The starting design is an 84-residue minibinder set against a peptidoglycan binding domain-containing protein from Candidatus Levybacteria. Its fourth helix lies across a target loop and the adjoining strand, while its own short strand pairs with that strand's edge.

Target sequence: MQQTKKQKLRVKRKKFGLVLMLTGYSILLLTGFSYLVQLRFFPDALISPISKQSFASIAAVLERKKIAYESIEKIDNYYLIRMKDNGEVLIPDKKNLEEQVSSLQLILARLKIEGKTFRRLDFRYEKTVILF

Starting binder sequence: SDESFYLFLYSLMKSNGIDSRRLARRAVRFAKRNGARAFRRLLRRLGLSEDDTDMAVDVFRLYMELKRAGDDNFGFMPVDFQNQ

This is the structural model for those sequences.
Amino acid sequence: MQQTKKQKLRVKRKKFGLVLMLTGYSILLLTGFSYLVQLRFFPDALISPISKQSFASIAAVLERKKIAYESIEKIDNYYLIRMKDNGEVLIPDKKNLEEQVSSLQLILARLKIEGKTFRRLDFRYEKTVILF
Amino acid sequence: SDESFYLFLYSLMKSNGIDSRRLARRAVRFAKRNGARAFRRLLRRLGLSEDDTDMAVDVFRLYMELKRAGDDNFGFMPVDFQNQ
Repeated sequence: MQQTKKQKLRVKRKKFGLVLMLTGYSILLLTGFSYLVQLRFFPDALISPISKQSFASIAAVLERKKIAYESIEKIDNYYLIRMKDNGEVLIPDKKNLEEQVSSLQLILARLKIEGKTFRRLDFRYEKTVILF
Repeated sequence: SDESFYLFLYSLMKSNGIDSRRLARRAVRFAKRNGARAFRRLLRRLGLSEDDTDMAVDVFRLYMELKRAGDDNFGFMPVDFQNQ
């Protein structure tokens, strides 16, 4: 019984050291895995651009692809983009933004060739729907 | 035009294994008579996926709003892109 207090203190110090070791080891593993993942998916990591998934804003993507817009609103799980030609575009935030804007660019090009405008272009579903 | 919603719905039903123009037209009439809630139940009973059902109901609500506004110059077109 008298050694219980001394034994408790020893266990407390060992637990604290173990927690620090596990924390440090976890940081090293996460850092190492992050580096390995980066090398595997982005072999030019030294000069690689930021991933399209990492935080490209929808405005930056639209501007890079030279798509004219008036405003962008975030509504729950999608972006509402108001176009200068009075159409609305609904782009979900869960899908790849670059792919969706590329699809938007393609649809805009087709409609321009046909001389058509749209009222709403909805990407929220697996299938896309245009309201004219 | 009313034809555009029918064509949209037929295309959607066909992609779910229901290739019947007659059934698609009947479904449009049913939706117009009974409203969006009944239409959703019908589409679920027909076996459409949850995603396609949600889309069809949303498009139907928009279709009815346009009709009530007296708009005759609307159209719905499904787009099937292969991912780029």

Every structure and every effect on binding described here comes from computation, not from experiment. Each variant makes substitutions in the binder and is compared with the baseline, the best design so far.

## Variant 1

What does p.Gln84Ile do at the binder's C-terminus?

Prediction: Computed binding is essentially unchanged, so the substitution is not kept. Glutamine has no steady partner, whereas isoleucine rests against target Arg110, apparently to little benefit.

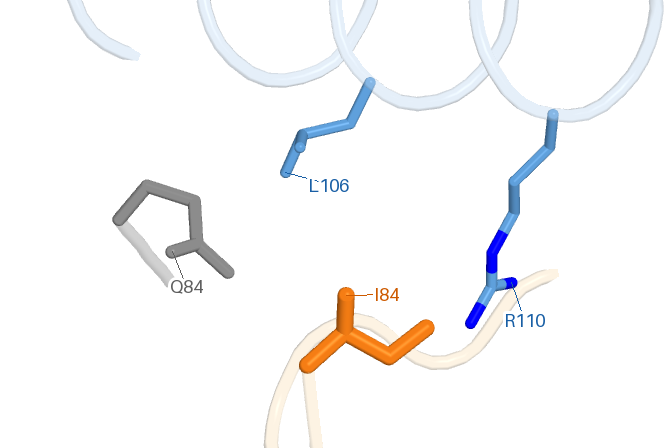
Binder p.Gln84Ile near target Leu106 and Arg110, with the old binder laid onto the new pose, the old side chain gray, the new one orange and target residues blue. Each close-up shows one of several predicted models, with close polar atoms joined by dashes; the discussion ignores those that don't recur across predictions.

## Variant 2

How does p.Leu12Tyr in helix 1 fare?

Prediction: The predicted effect is negative. Both residues lie against target Lys127. Binder Ser15 gains a hydrogen bond to that lysine, but binder Met55 loses contact with it, so the larger ring may disturb nearby packing.

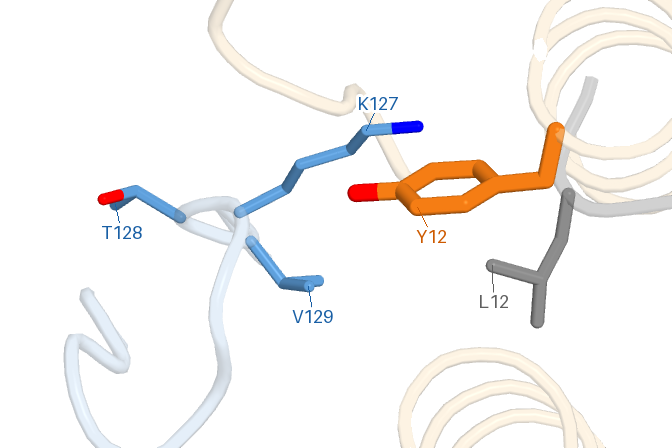
Binder p.Leu12Tyr with target Lys127, Thr128 and Val129.

## Variant 3

What follows from p.Ser15Asn in helix 1 with p.Asp54Ala in helix 4?

Prediction: Computed binding goes down. Asparagine meets target Lys127 more fully than serine does, and position 54 only grazes target Tyr125 either way. These contacts do not explain the loss.

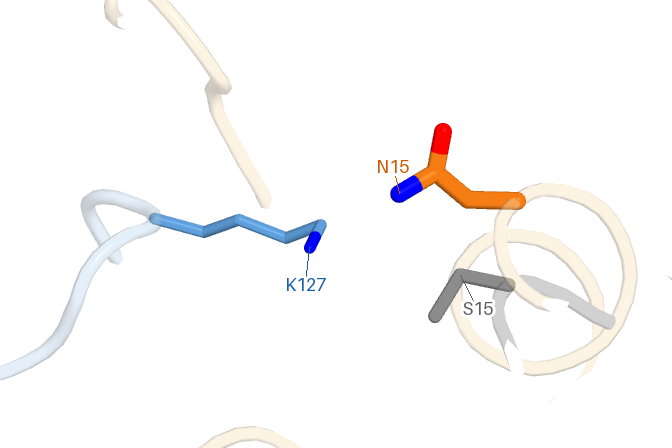
Binder p.Ser15Asn beside target Lys127.

## Variant 4

What about p.Gly75Tyr in the strand with p.Gln82Met in the tail?

Prediction: Computed binding goes up sharply, and this becomes the baseline. Tyr75 keeps glycine's backbone hydrogen bond to target Phe132 and adds a ring against that residue. Met82, replacing an unengaged glutamine, settles against target Ile107, Arg110 and Leu111. Binder Asp58 also gains a salt bridge to target Arg124. Burying more nonpolar surface probably helps, though neither substitution can be credited alone.

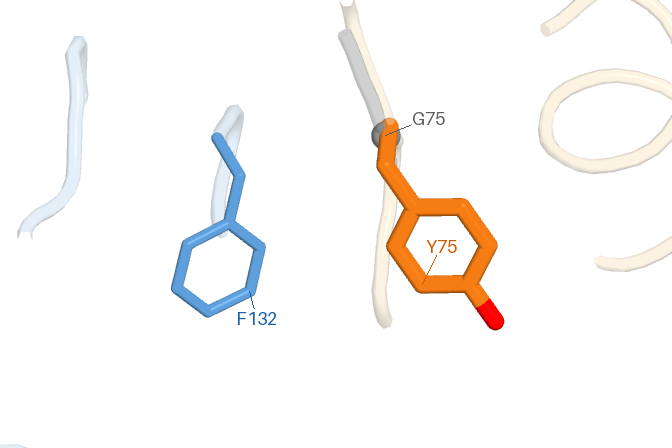
Binder p.Gly75Tyr beside target Phe132.

## Variant 5

What does p.Phe74Met do just before the strand?

Prediction: Its predicted effect is negative. Both side chains merely brush target Arg119, Leu131 and Phe132, leaving the cause unclear.

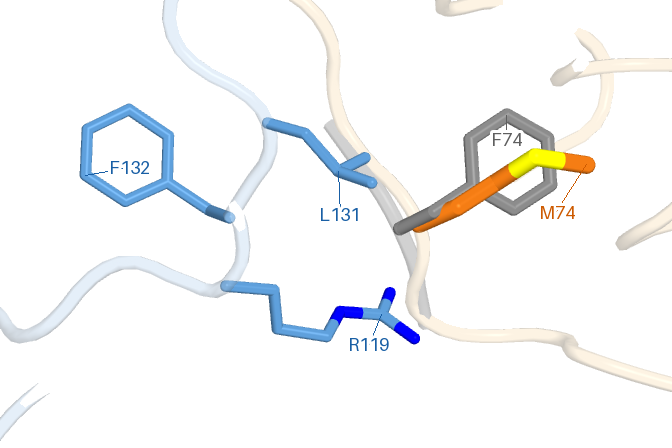
Binder p.Phe74Met with target Arg119, Leu131 and Phe132.

## Variant 6

How does the strand respond to p.Met77Ile?

Prediction: Computed binding drops steeply. The backbone bond to target Ile130 and the contact with target Phe132 persist, while binder Met82 loses target Ile107. A side chain branched near the backbone may fit poorly, but the contacts hardly account for so large a fall.

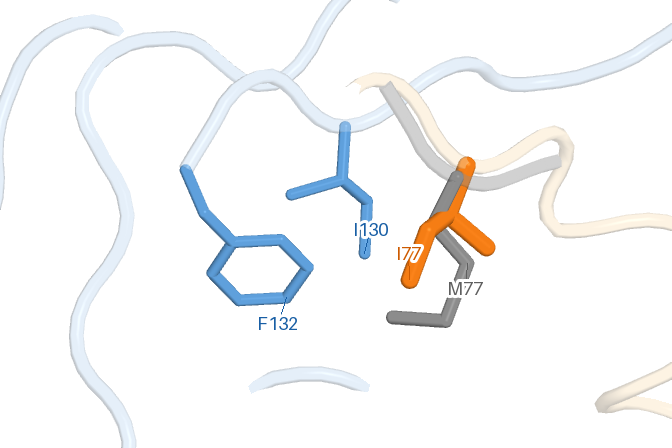
Binder p.Met77Ile with target Ile130 and Phe132.

## Variant 7

What happens with p.Met55Val in helix 4?

Prediction: The predicted effect is strongly negative. Methionine spans target Tyr125 and Lys127, whereas valine reaches only the tyrosine. Binder Asp52 also loses its packing against the lysine. Side-chain length seems to matter here.

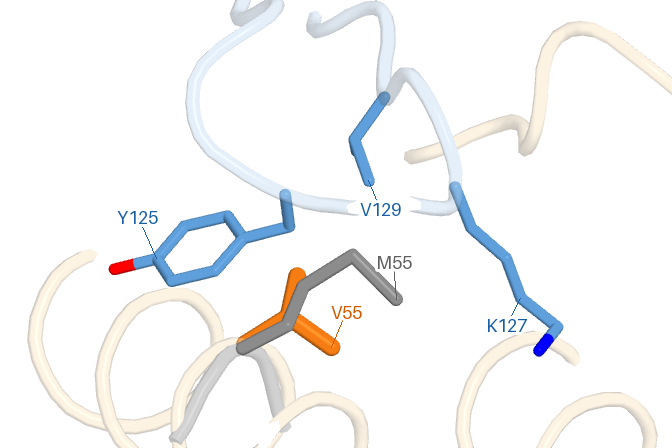
Binder p.Met55Val with target Tyr125, Lys127 and Val129.

## Variant 8

What do p.Phe74Glu and p.Val79Ala do on either side of the strand?

Prediction: Computed binding goes far down. In the baseline, Phe74 skims the target, while Val79 nestles among target Ile107, Thr128 and Ile130. Alanine would shrink that nonpolar contact, but the variant cannot be placed reliably, and either substitution could be responsible.

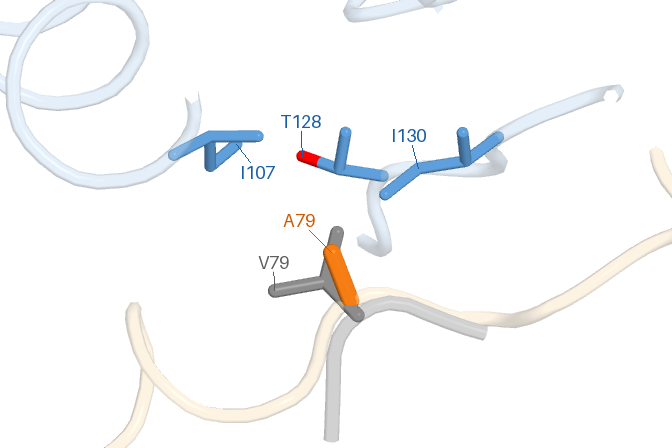
Binder p.Val79Ala with target Ile107, Thr128 and Ile130.

## Variant 9

How does p.Asp71Gln fare in the loop after helix 4?

Prediction: A large negative effect is predicted. The salt bridge to target Arg119 becomes a hydrogen bond, and binder Asn73 also gains a hydrogen bond to that arginine. Neutral partners appear to be a poor replacement for an opposite charge.

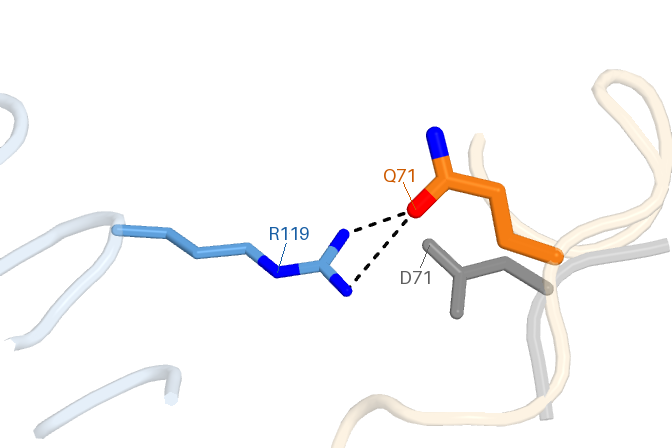
Binder p.Asp71Gln beside target Arg119.

## Variant 10

What comes of p.Asp52Leu in helix 4 with p.Asn83Tyr in the tail?

Prediction: Computed binding falls a long way. Leucine still touches target Lys127 but cannot form aspartate's salt bridge. Position 83 trades a glancing contact with target Arg110 for equally faint ones with Ser103 and Leu106. The lost charge pair is a plausible cause, though it is not isolated.

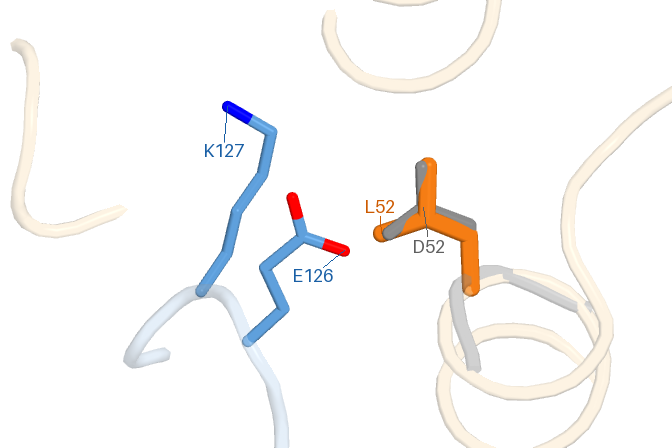
Binder p.Asp52Leu with target Glu126 and Lys127.

## Variant 11

What does p.Leu62Val do in helix 4?

Prediction: The predicted effect is about neutral, and the baseline stays. Leucine sits against target Leu131, while the shorter valine only skims it and Arg120. Close packing from this position seems dispensable.

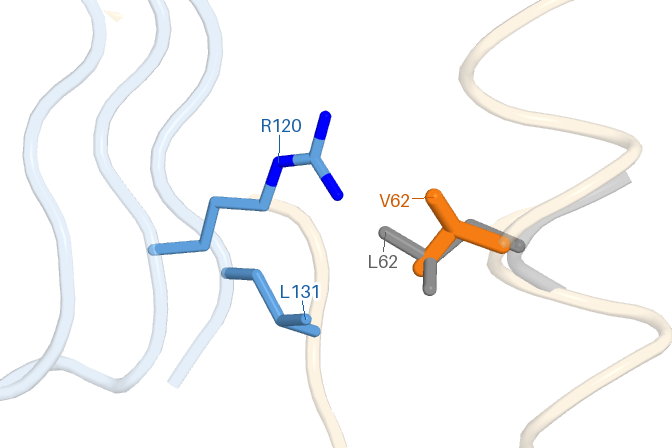
Binder p.Leu62Val with target Arg120 and Leu131.

## Variant 12

How do p.Asp58His in helix 4 and p.Phe74Trp in the following loop fare?

Prediction: Together they send computed binding sharply down. Histidine stays against target Tyr125 but loses the hydrogen bond to it, and the salt bridge to target Arg124 becomes a hydrogen bond. Trp74 remains peripheral, like phenylalanine. Losing the charge may hurt, but so may replacing Phe74, as variant 5 suggests.

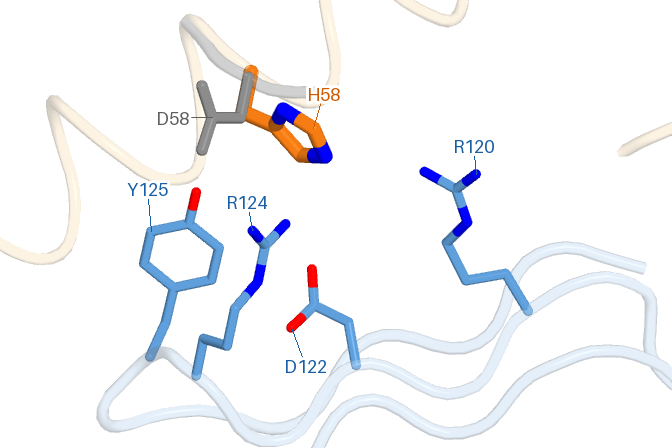
Binder p.Asp58His with target Arg120, Asp122, Arg124 and Tyr125.

## Variant 13

What happens with p.Met77Glu in the strand?

Prediction: The predicted effect is positive, making this the new baseline. Glutamate preserves the backbone bond to target Ile130 and the contact with Phe132, and adds a salt bridge to target Arg110. That pairing likely outweighs the contacts that binder Val79 and Met82 lose with target Ile107.

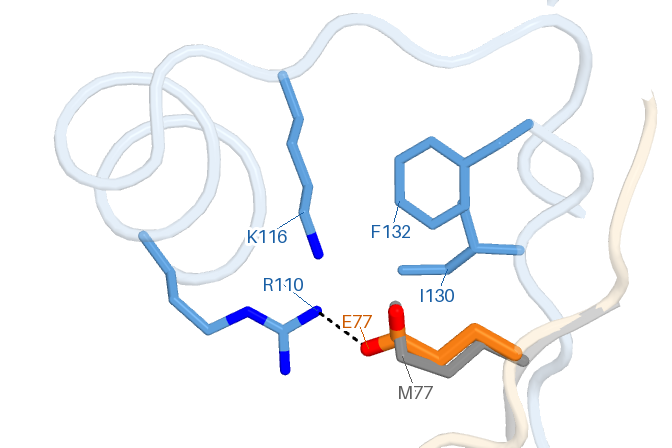
Binder p.Met77Glu with target Arg110, Lys116, Ile130 and Phe132.

## Variant 14

What about p.Met55Gln in helix 4 with p.Pro78Leu in the strand?

Prediction: Computed binding holds roughly level, and neither is carried forward. Glutamine keeps methionine's contacts with target Tyr125 and Lys127, reaches Val129 and hydrogen-bonds to the Lys127 backbone. Leu78 leans on that lysine, whereas proline only grazes target Thr128. Another long side chain may thus serve at 55, unless Leu78 masks a cost.

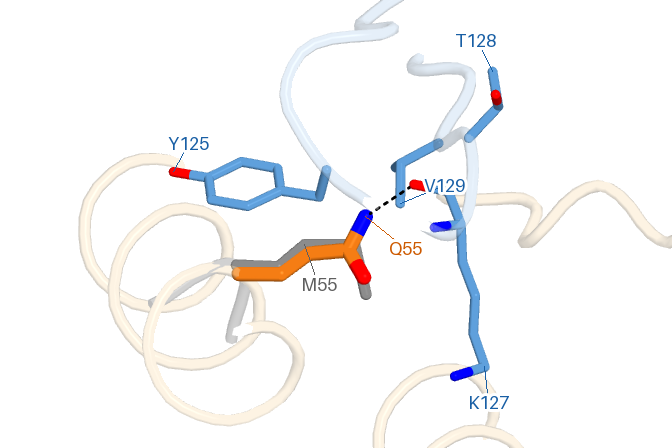
Binder p.Met55Gln with target Tyr125, Lys127, Thr128 and Val129.

## Variant 15

What if p.Met55Gln comes with its helix neighbor p.Ala56Gly?

Prediction: The predicted effect is heavily negative. No dependable bound arrangement emerges, so the fate of position 55's contacts is unknown. Ala56 has no stable target contact, but glycine could loosen the helix. Variant 14 is consistent with that reading without proving it.

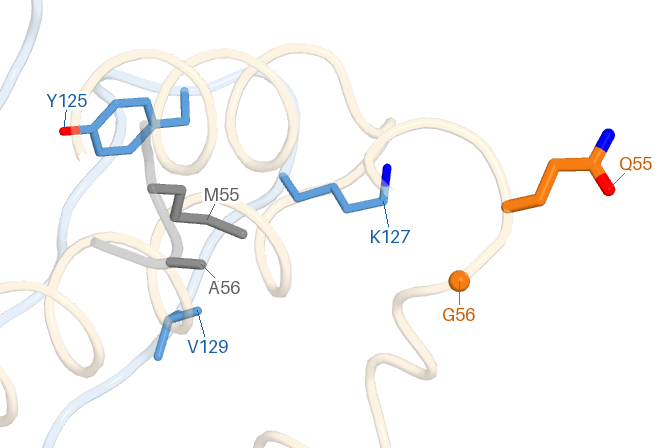
Binder p.Met55Gln and p.Ala56Gly, laid onto the earlier design's pose, with target Tyr125, Lys127 and Val129.

## Variant 16

What do p.Asp51Tyr and p.Leu62Val do together in helix 4?

Prediction: Computed binding goes down greatly, and the binder's placement is uncertain. In the baseline, Asp51 lies against target Tyr125 and Glu126 and hydrogen-bonds to the Glu126 backbone despite their like charges. Since p.Leu62Val alone is about neutral on an earlier baseline, the bulky tyrosine is the likelier cause.

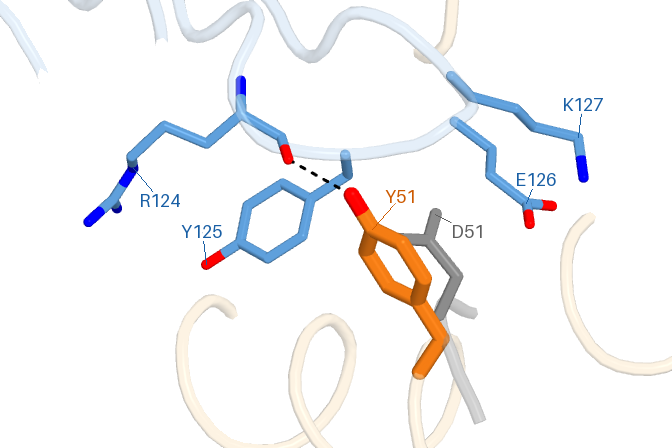
Binder p.Asp51Tyr with target Arg124, Tyr125, Glu126 and Lys127.

## The resulting design

The best design is variant 13, carrying p.Gly75Tyr, p.Met77Glu and p.Gln82Met. Its computed binding is far above that of the start, and its interface is modelled with confidence.

Final binder sequence: SDESFYLFLYSLMKSNGIDSRRLARRAVRFAKRNGARAFRRLLRRLGLSEDDTDMAVDVFRLYMELKRAGDDNFYFEPVDFMNQ

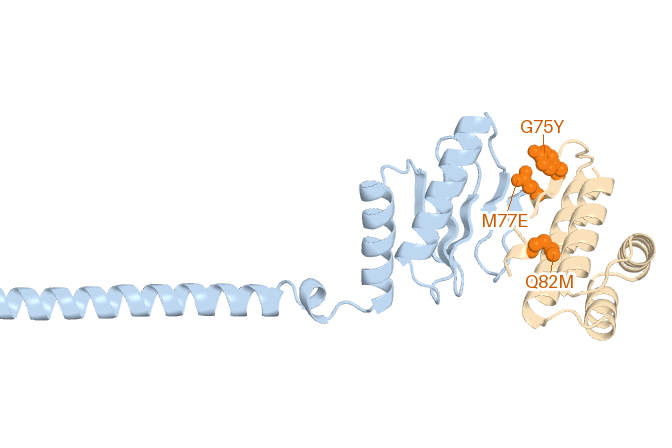
The final complex, with the target pale blue, the binder pale orange and side chains that differ from the start as orange spheres.

The predictions favor acidic side chains facing this target's basic ones: binder Asp52 with target Lys127, Asp58 with Arg124, Asp71 with Arg119, and Glu77 with Arg110. Single substitutions support the last two pairs, while the first two rest on combined changes.

They also favor a binder whose backbone at 75, 77 and 79 pairs with target Phe132, Ile130 and Thr128, with an aromatic ring at 75 and nonpolar bulk at 79. Binder Met82 arrives together with Tyr75 but has no steady contact in the final model, so its role is uncertain. In helix 4, the preferred pattern is aspartate at 51 and a long, unbranched side chain at 55 that reaches target Tyr125 and Lys127.

In the binder, the predictions argue against removing the paired charges, placing valine at 55, isoleucine at 77 or tyrosine at 12, replacing Phe74 and, more tentatively, putting glycine at 56.